# Reshaping a minibinder against a TonB C-terminal domain protein

The target, a TonB C-terminal domain-containing protein from Bacteroidota: MKILFSVILIGLASLAFSQDTVKYINKEVLVDREPAYPAGEMALYSFIYQNLRFPDAAKKQTIDVEVSVSWEVLTDGSVGNVQFLRKAGYGIDEEIEKLIRSQKFLPCIQEGKIVKMTMMMNLPVQRRADTN

The starting minibinder, 94 residues long: DDDDDDDVIRQFMKLLQREMKKFSKGDAEELRQSFDKITAEYENYLERKRAGGGDGDDEKDKKAVKEILSEINELMARYEEWKERFRRRRRRRD

A model of the two together, with the target as the first chain:
């Protein structure tokens, strides 16, 4: 079975879903269960959007960026190393990291064993600058 | 506070627009119809807010935002269920 961090991907074909969903085709790794958020991918997006607070520095900016973040899911389901491949800046990335670290994930199972594995998310972040 | 809610709705709408592009038009028609309805409701809210210009409708605006967010959350949940069913269909074909 194949896992997508940001989109469900069925791993045998180029799908009508999205070009973003085929990035696992280049990997020859088979796992029994990919790392996941227990309530599902959309629930993770909802949690972040409902709880994301924009720092004051961000409130003066018009922001329209897709943040790209990855994080290790450790064998106990906690979050390890977090890396941003594309940042929003203005303190927003730190707030996103805090939210991800506050959550527990289902760890990867490979060959019947729980192993550390990376999850990834592409998160649209949008804010219109405050007017005076 | 009103600005924070608008940011939340905008981000959800951007996410959902991206998600609706990932599948064939016929595979998720009900979800697209729900998204189109929410989009129209949000655009109507924005038009009223701009045209109103005054202090008179804060409670109406709060109710509208709350309803839009509720509908978004329902659509997010339905989309998650749809993806699960779609993934099961693909597994049977394999």
């Amino acid at each position: 079975m194949k896992i997508l961090f940001s989109v469900i991907l069925i791993g045998l074909a180029s799908l009508a879903f999205s070009q973003d969903t085929v990035k696992y085709i280049n990997k020859e790794v088979l796992v029994d269960r990919e790392p996941a958020y227990p309530a599902g991918e959309m629930a993770l997006y909802s949690f972040i959007y409902q709880n994301l607070r924009f720092p004051d520095a961000a409130k003066k900016q018009t922001i329209d960026v897709e943040v790209s973040v990855s994080w290790e899911v450790l064998t106990d389901g906690s979050v390890g190393n977090v890396q941003f491949l594309r940042k929003a800046g203005y303190g927003i990335d730190e707030e996103i990291e805090k939210l991800i670290r506050s959550q527990k994930f289902l760890p990867c199972i490979q060959e019947g064993k729980i192993v550390k594995m990376t999850m990834m998310m592409n998160l649209p972040v949008q804010r219109r600058a405050d007017t005076n | 506070d009103d600005d924070d809610d608008d940011d939340v709705i905008r981000q959800f709408m951007k996410l959902l627009q991206r998600e609706m592009k990932k599948f064939s038009k016929g595979d998720a028609e009900e979800l697209r119809q729900s998204f189109d309805k929410i989009t129209a409701e949000y655009e109507n809210y924005l038009e009223r807010k701009r045209a109103g210009g005054g202090d008179g409708d804060d409670e109406k605006d709060k109710k509208a935002v709350k309803e839009i967010l509720s509908e978004i959350n329902e659509l997010m949940a339905r989309y998650e269920e749809w993806k699960e069913r779609f993934r099961r269909r693909r597994r049977r074909r394999d």

The site on the target comprised a helical face (E41, M42, Y45, S46, Y49, Q50), its flanking loops, and strand residues including E66 and N122 through R127. Binder helix 1 spanned the helical face and strands, while helix 3 lay beside target G40 through S46.

All structures and binding effects here were computed, not measured. Each mutant was compared with the baseline, the best design up to that point. Replacements always refer to the binder.

## 1. D3E/E19D/F86W

Binder D3 grazed target D130, E19 packed against target M42, and F86 had no lasting contact.

The result was a large predicted loss. None of the new residues held the target, and the binder shifted, losing D7's packing on target R127. Aspartate was perhaps too short to reach M42.

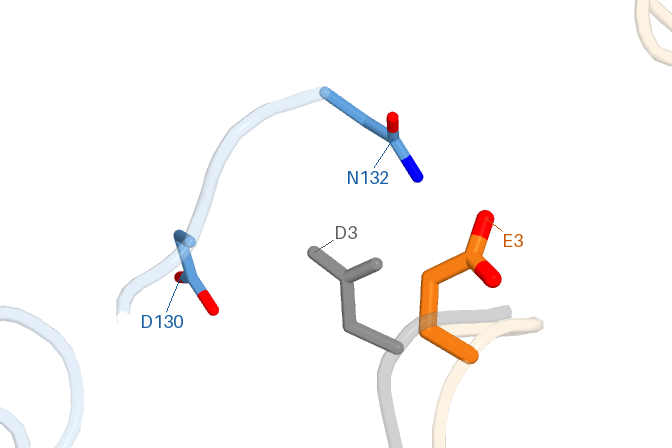
D3E near target D130 and N132, with the old side chain gray, the new one orange and target residues blue. In every panel, a dashed line is a polar contact in that particular model; some don't hold up in repeat predictions, and the text doesn't count them.

## 2. F12E/F86H/D94E

Binder F12 rested on target S46, Y49 and Q50. F86 made no stable contact, and D94 brushed target I10.

Predicted binding fell sharply, and no reliable complex emerged. The likeliest cause was F12E, since covering a carboxylate with an uncharged surface strips away its water with little compensation.

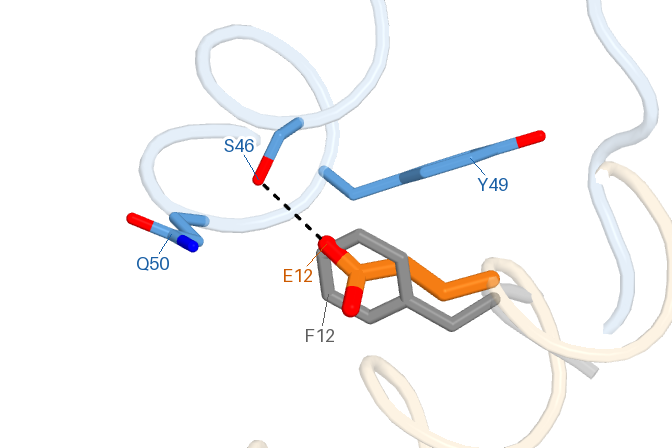
F12E with target S46, Y49 and Q50.

## 3. Q11N/L15R/S24Y/R87I

Binder Q11 lay against target Y49, V125 and Q126, hydrogen-bonding to the Q126 backbone. L15 packed on target Y45 and Y49, while S24 and R87 were unengaged.

This mutant suffered a large predicted loss and could not be placed with confidence. A long, charged arginine plausibly fitted poorly where leucine had met the two tyrosines.

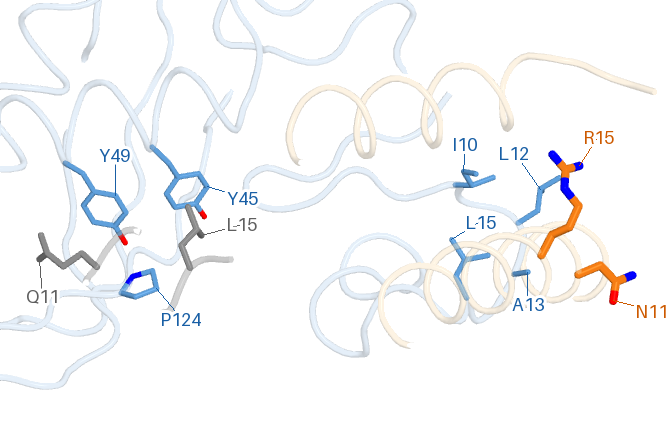
Q11N/L15R laid onto the baseline pose, with target residues including Y45, Y49 and P124.

## 4. D7I/K21R/W82Q

Binder D7 packed against target R127 and formed a salt bridge with it. K21 and W82 had no regular target partners.

A large predicted loss followed. In a shifted pose, I7 met target F54, but the salt bridge was gone. The greasy contact may not have repaid the charge pair, and removing tryptophan may also have disturbed the binder's fold.

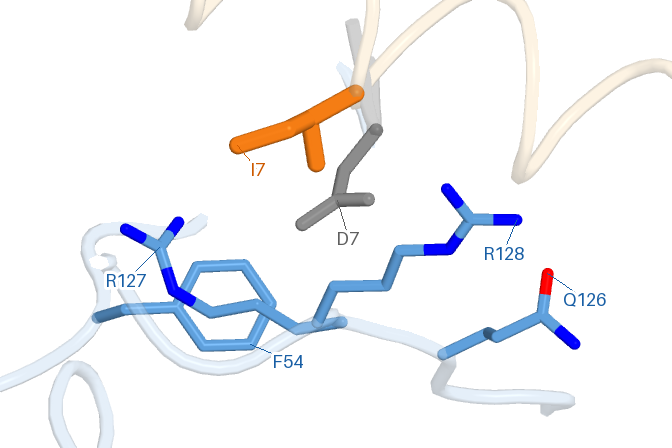
D7I with target F54, Q126, R127 and R128.

## 5. R10H/R18L/E80L

Binder R10 sat near the like-charged target R128. R18 formed a salt bridge with target E66 and hydrogen bonds to Y45 and the N122 backbone. E80 lay on target G40 and bonded to the M42 backbone.

The predicted loss was large, leaving no trustworthy pose. Leucine side chains cannot form hydrogen bonds, so two polar attachments vanished together, which probably contributed.

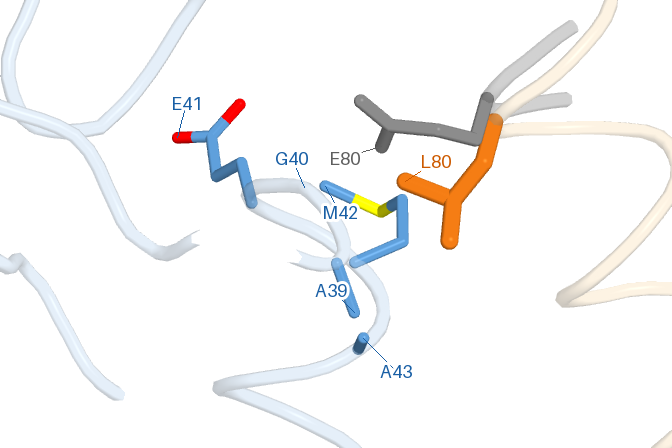
E80L laid onto the baseline pose, with target A39 through A43.

## 6. D4H/R10V/Q11N

Binder D4 only skimmed target R127, and R10 faced target R128. Q11 touched target Y49 and V125 and bonded to the Q126 backbone.

These replacements brought a predicted gain and became the baseline. H4 lay against target R53 and hydrogen-bonded to it and to the Q50 backbone. V10 packed on target Q126, while N11 preserved the backbone bond. The pose adjusted, bringing binder D7 against target F54 and V8 against Q50. New bonds and relief of charge repulsion could both have helped. Q11N also appeared in mutant 3, so it was probably not the main problem there.

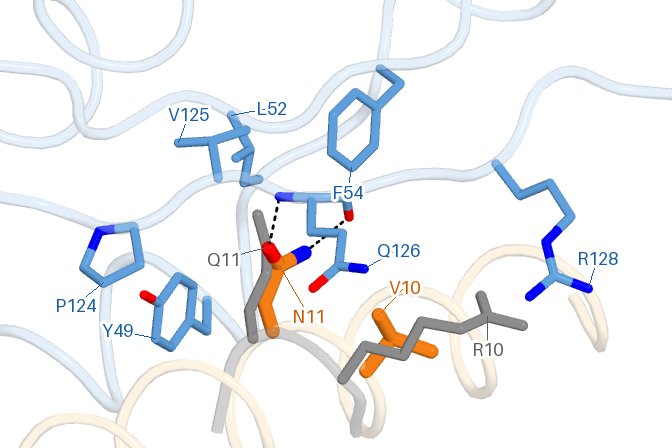
Q11N/R10V with target residues including Y49, Q126 and R128.

## 7. H4Y/V8L/Y79M/D94N

Binder H4 bonded to target Q50 and R53, V8 touched target Y49 and Q50, and Y79 rested on target M42. D94 was free.

Here the outcome was a predicted loss. The binder moved, Y4 found no stable partner, and L8 kept only Y49, although M79 still reached M42. Tyrosine apparently could not reproduce the bonding geometry of the smaller histidine ring.

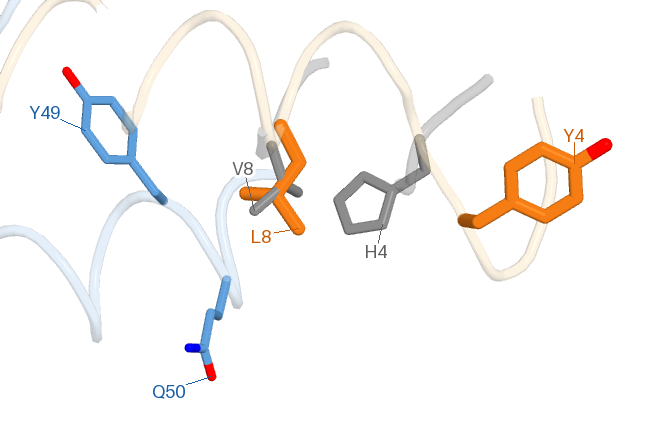
H4Y/V8L with target Y49 and Q50, the old binder laid onto the new pose.

## 8. K14R/Y79R/R90Q

Binder K14 paired with target D64 and packed on P124. Y79 covered target M42, and R90 had no steady partner.

The mutant showed a large predicted loss. R14 kept both contacts and added target Q126, but R79 scarcely reached M42, and binder E80 lost its bond to the M42 backbone. Binder F12 and N73 also let go of target Q50. Trading an aromatic ring for a charge beside methionine probably loosened helix 3.

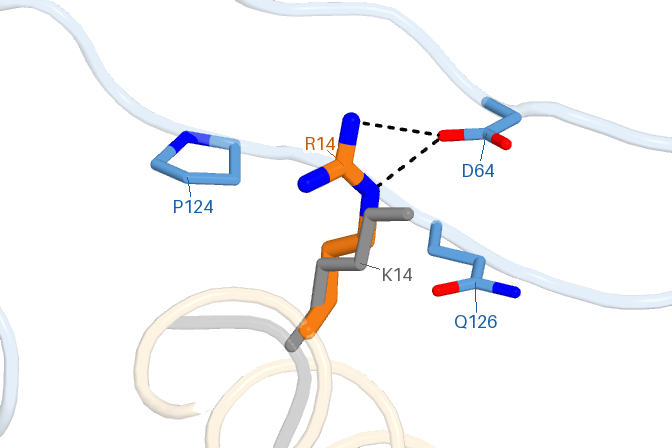
K14R with target D64, P124 and Q126.

## 9. H4F/N11Y/F12Y

Binder H4 bonded to target Q50 and R53. N11 touched target Y49 and bonded to the Q126 backbone, and F12 lay on target S46, Y49 and Q50.

No credible complex formed, a large predicted loss. Phenylalanine could not supply histidine's hydrogen bonds, and the two tyrosines may have crowded target Y49.

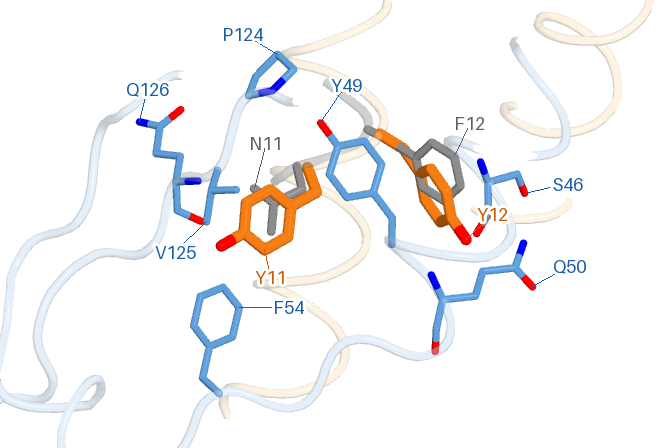
N11Y/F12Y laid onto the baseline pose, with target residues including Y49, Q50 and Q126.

## 10. F12M/K14A/L15V

Binder F12 covered target S46, Y49 and Q50. K14 paired with target D64 and touched P124, and L15 packed on target Y45, Y49 and P124.

A predicted gain made this the new baseline. M12 retained phenylalanine's partners, A14 kept P124 without the salt bridge, and V15 added target M42. As the pose changed, binder H4, N11 and E19 gained packing on target Q50, Q126 and M42, respectively. Slimmer side chains may together have let helix 1 sit closer.

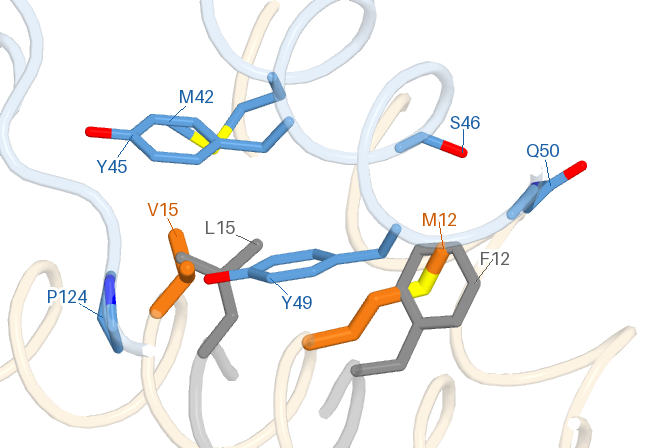
L15V/F12M with target M42, Y45, S46, Y49, Q50 and P124.

## 11. K22V/F23Y/R87Y

Binder K22, F23 and R87 all lacked persistent target contacts.

Predicted binding was essentially unchanged, and the baseline stayed. The new residues also remained outside the interface, which probably explained their indifference. Binder M12 lost its packing on target Y49 at no evident cost.

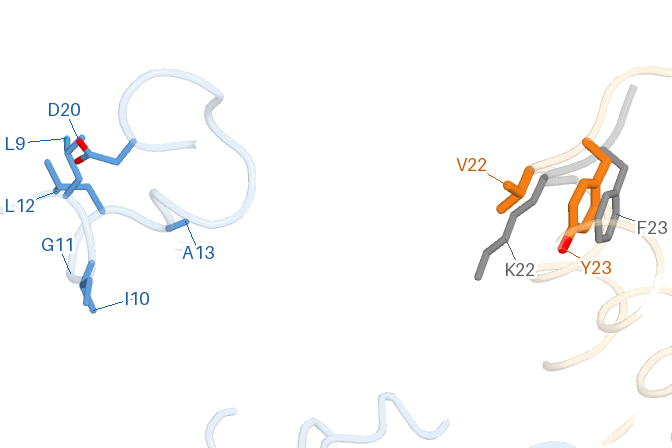
K22V/F23Y with target L9 through A13 and D20.

## 12. R18I/N73Y/E80K/K83W

Binder R18 engaged target Y45, E66, N122 and P124, and N73 bonded to target S46 and Q50. E80 bonded to the backbone of target E41 and M42, while K83 formed a salt bridge with E41.

A large predicted loss resulted. In the altered pose, Y73 still held Q50, but I18 merely grazed P124, and K80 and W83 had no stable contacts. Helix 3 had lost its polar attachments around E41, a likely cause alongside the shorter reach at position 18.

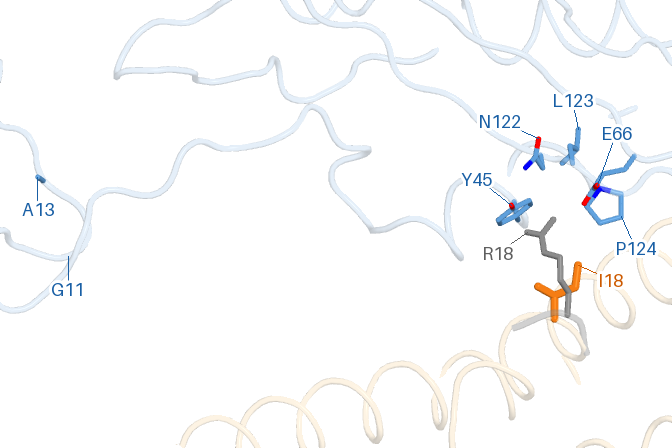
R18I with target residues including Y45, E66, N122 and P124.

## 13. V15I/R18L/E19L

Binder V15 packed on target M42, Y45, Y49 and P124. R18 reached target Y45, E66, N122 and P124, and E19 touched target M42.

This combination gave a predicted loss. L19 kept M42, but I15 lost it, and L18 retained only P124. The pose shifted and binder N73 lost its hydrogen bonds. Branched leucine may have been too short to span the strand surface that arginine had covered.

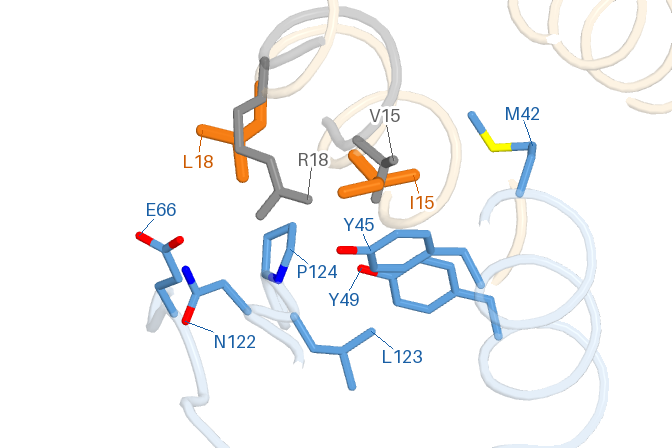
V15I/R18L with target residues including M42, Y45, Y49, E66 and P124.

## 14. D3S/R87M/R90Y/D94F

Binder D3 lay near the like-charged target D130. R87, R90 and D94 had no settled contacts.

There was no appreciable predicted change, so the baseline was retained. The pose moved and S3 hydrogen-bonded to target R127, while the other replacements stayed unengaged. A bond at an exposed helix end may have been worth little against competing water.

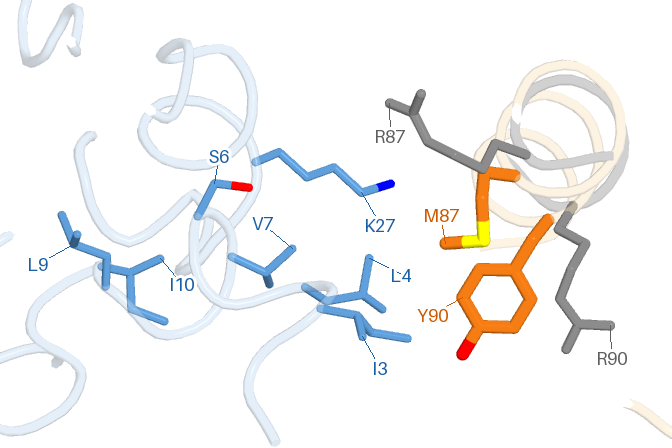
R90Y/R87M with target residues including L4, V7, I10 and K27.

## 15. E29A/E80Q/R87K/R91K

Binder E80 packed on target G40 and M42 and bonded to the E41 and M42 backbone. R91 paired with target E28, while E29 and R87 were free.

The prediction came out about level, leaving the baseline in place. Q80 reproduced glutamate's contacts, suggesting that shape and hydrogen bonding mattered more there than charge. The E28 salt bridge and binder N73's bond to target S46 disappeared without apparent penalty.

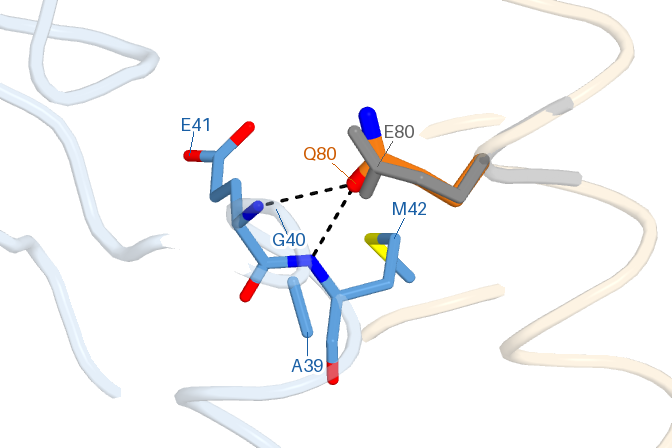
E80Q with target A39 through M42.

## 16. N11M/E80L/R91T

Binder N11 touched target Y49, V125 and Q126 and bonded to the Q126 backbone. E80 bonded to the backbone of target E41 and M42, and R91 paired with target E28.

The predicted loss was large. The binder shifted, M11 added packing on target F54, L80 kept only packing on M42, and T91 was unengaged. Both sets of backbone bonds were gone, and covering polar backbone groups without satisfying them was probably costly.

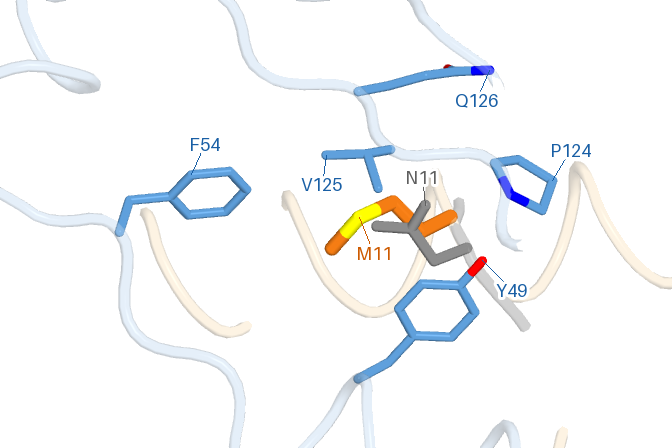
N11M with target Y49, F54 and P124 through Q126.

## 17. V10H/W82I/R91I

Binder V10 packed on target Q126, W82 had no stable target contact, and R91 paired with target E28.

These changes produced a predicted loss. H10 added a hydrogen bond to Q126 and neither isoleucine engaged, while the shifted binder lost packing from M12 to target Q50 and from E19 to target M42. The contacts offered no clear cause, though W82, also replaced in mutant 4, may have supported the fold.

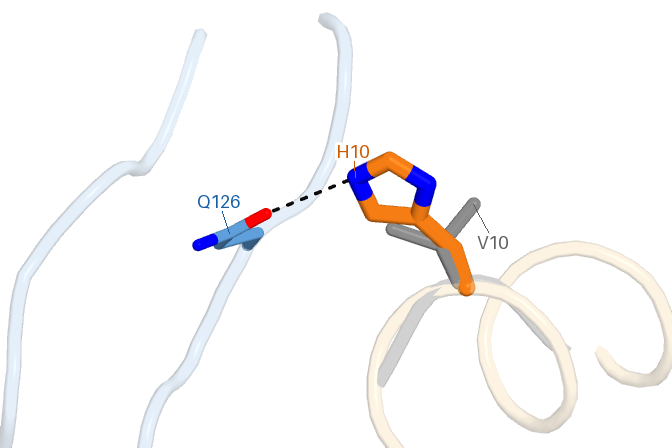
V10H with target Q126.

## 18. R18M/A77S/E80Q/R91E

Binder R18 bonded to target Y45, E66 and N122 and touched P124. E80 bonded to the backbone of target E41 and M42, R91 paired with target E28, and A77 was free.

The outcome was a predicted gain, and the replacements were kept. M18 gave up the polar bonds but packed on E66, N122 and P124. Q80 added a bond to the target A39 backbone, while S77 and E91 made no lasting contact. In the adjusted pose, binder L16 met target M42 as V15 left it. Unbranched methionine probably had the reach that leucine and isoleucine lacked. E80Q had appeared in the neutral mutant 15, however, and no single replacement could be credited.

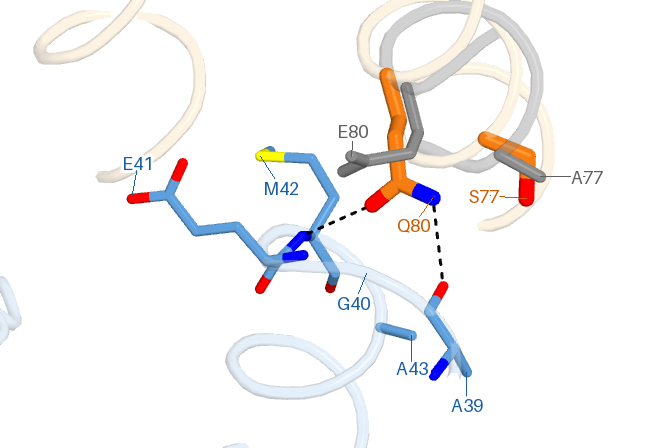
E80Q/A77S with target A39 through A43.

## The final design

Mutant 18 was the best overall, with a confidently modelled interface and a large predicted gain over the start. It carried D4H/R10V/Q11N, F12M/K14A/L15V and R18M/A77S/E80Q/R91E.

Its sequence: DDDHDDDVIVNMMAVLQMEMKKFSKGDAEELRQSFDKITAEYENYLERKRAGGGDGDDEKDKKAVKEILSEINELMSRYQEWKERFRRRRERRD

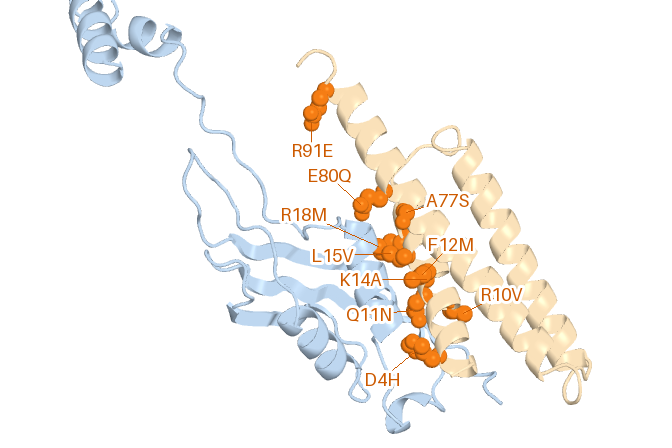
The final complex, with the target pale blue, the binder pale orange and side chains differing from the start as orange spheres.

## What this target wants

Because replacements came in groups, these preferences are inferences. On binder helix 1, the predictions favor histidine at 4 for target Q50 and R53, aspartate at 7 for target R127, and an amide at 11 for the target Q126 backbone. Between and beyond these anchors, they favor compact or flexible nonpolar residues: V8, V10, M12, A14 and V15 against target Y45, Y49, Q50, P124 and Q126, and a long, unbranched M18 across target E66, N122 and P124.

On helix 3, they favor binder M76 and Y79 joining L16 and E19 around target M42. Glutamine or glutamate at 80 suits the target backbone nearby, with binder K83 paired to target E41 and N73 bonded to target Q50.

They disfavor charges at binder positions 12, 15 and 79, phenylalanine or tyrosine at 4, branched residues at 18, and side chains at 11 or 80 that abandon the backbone bonds. Binder W82 may be worth preserving, whereas the tail from position 87 onward appears to offer little predicted benefit.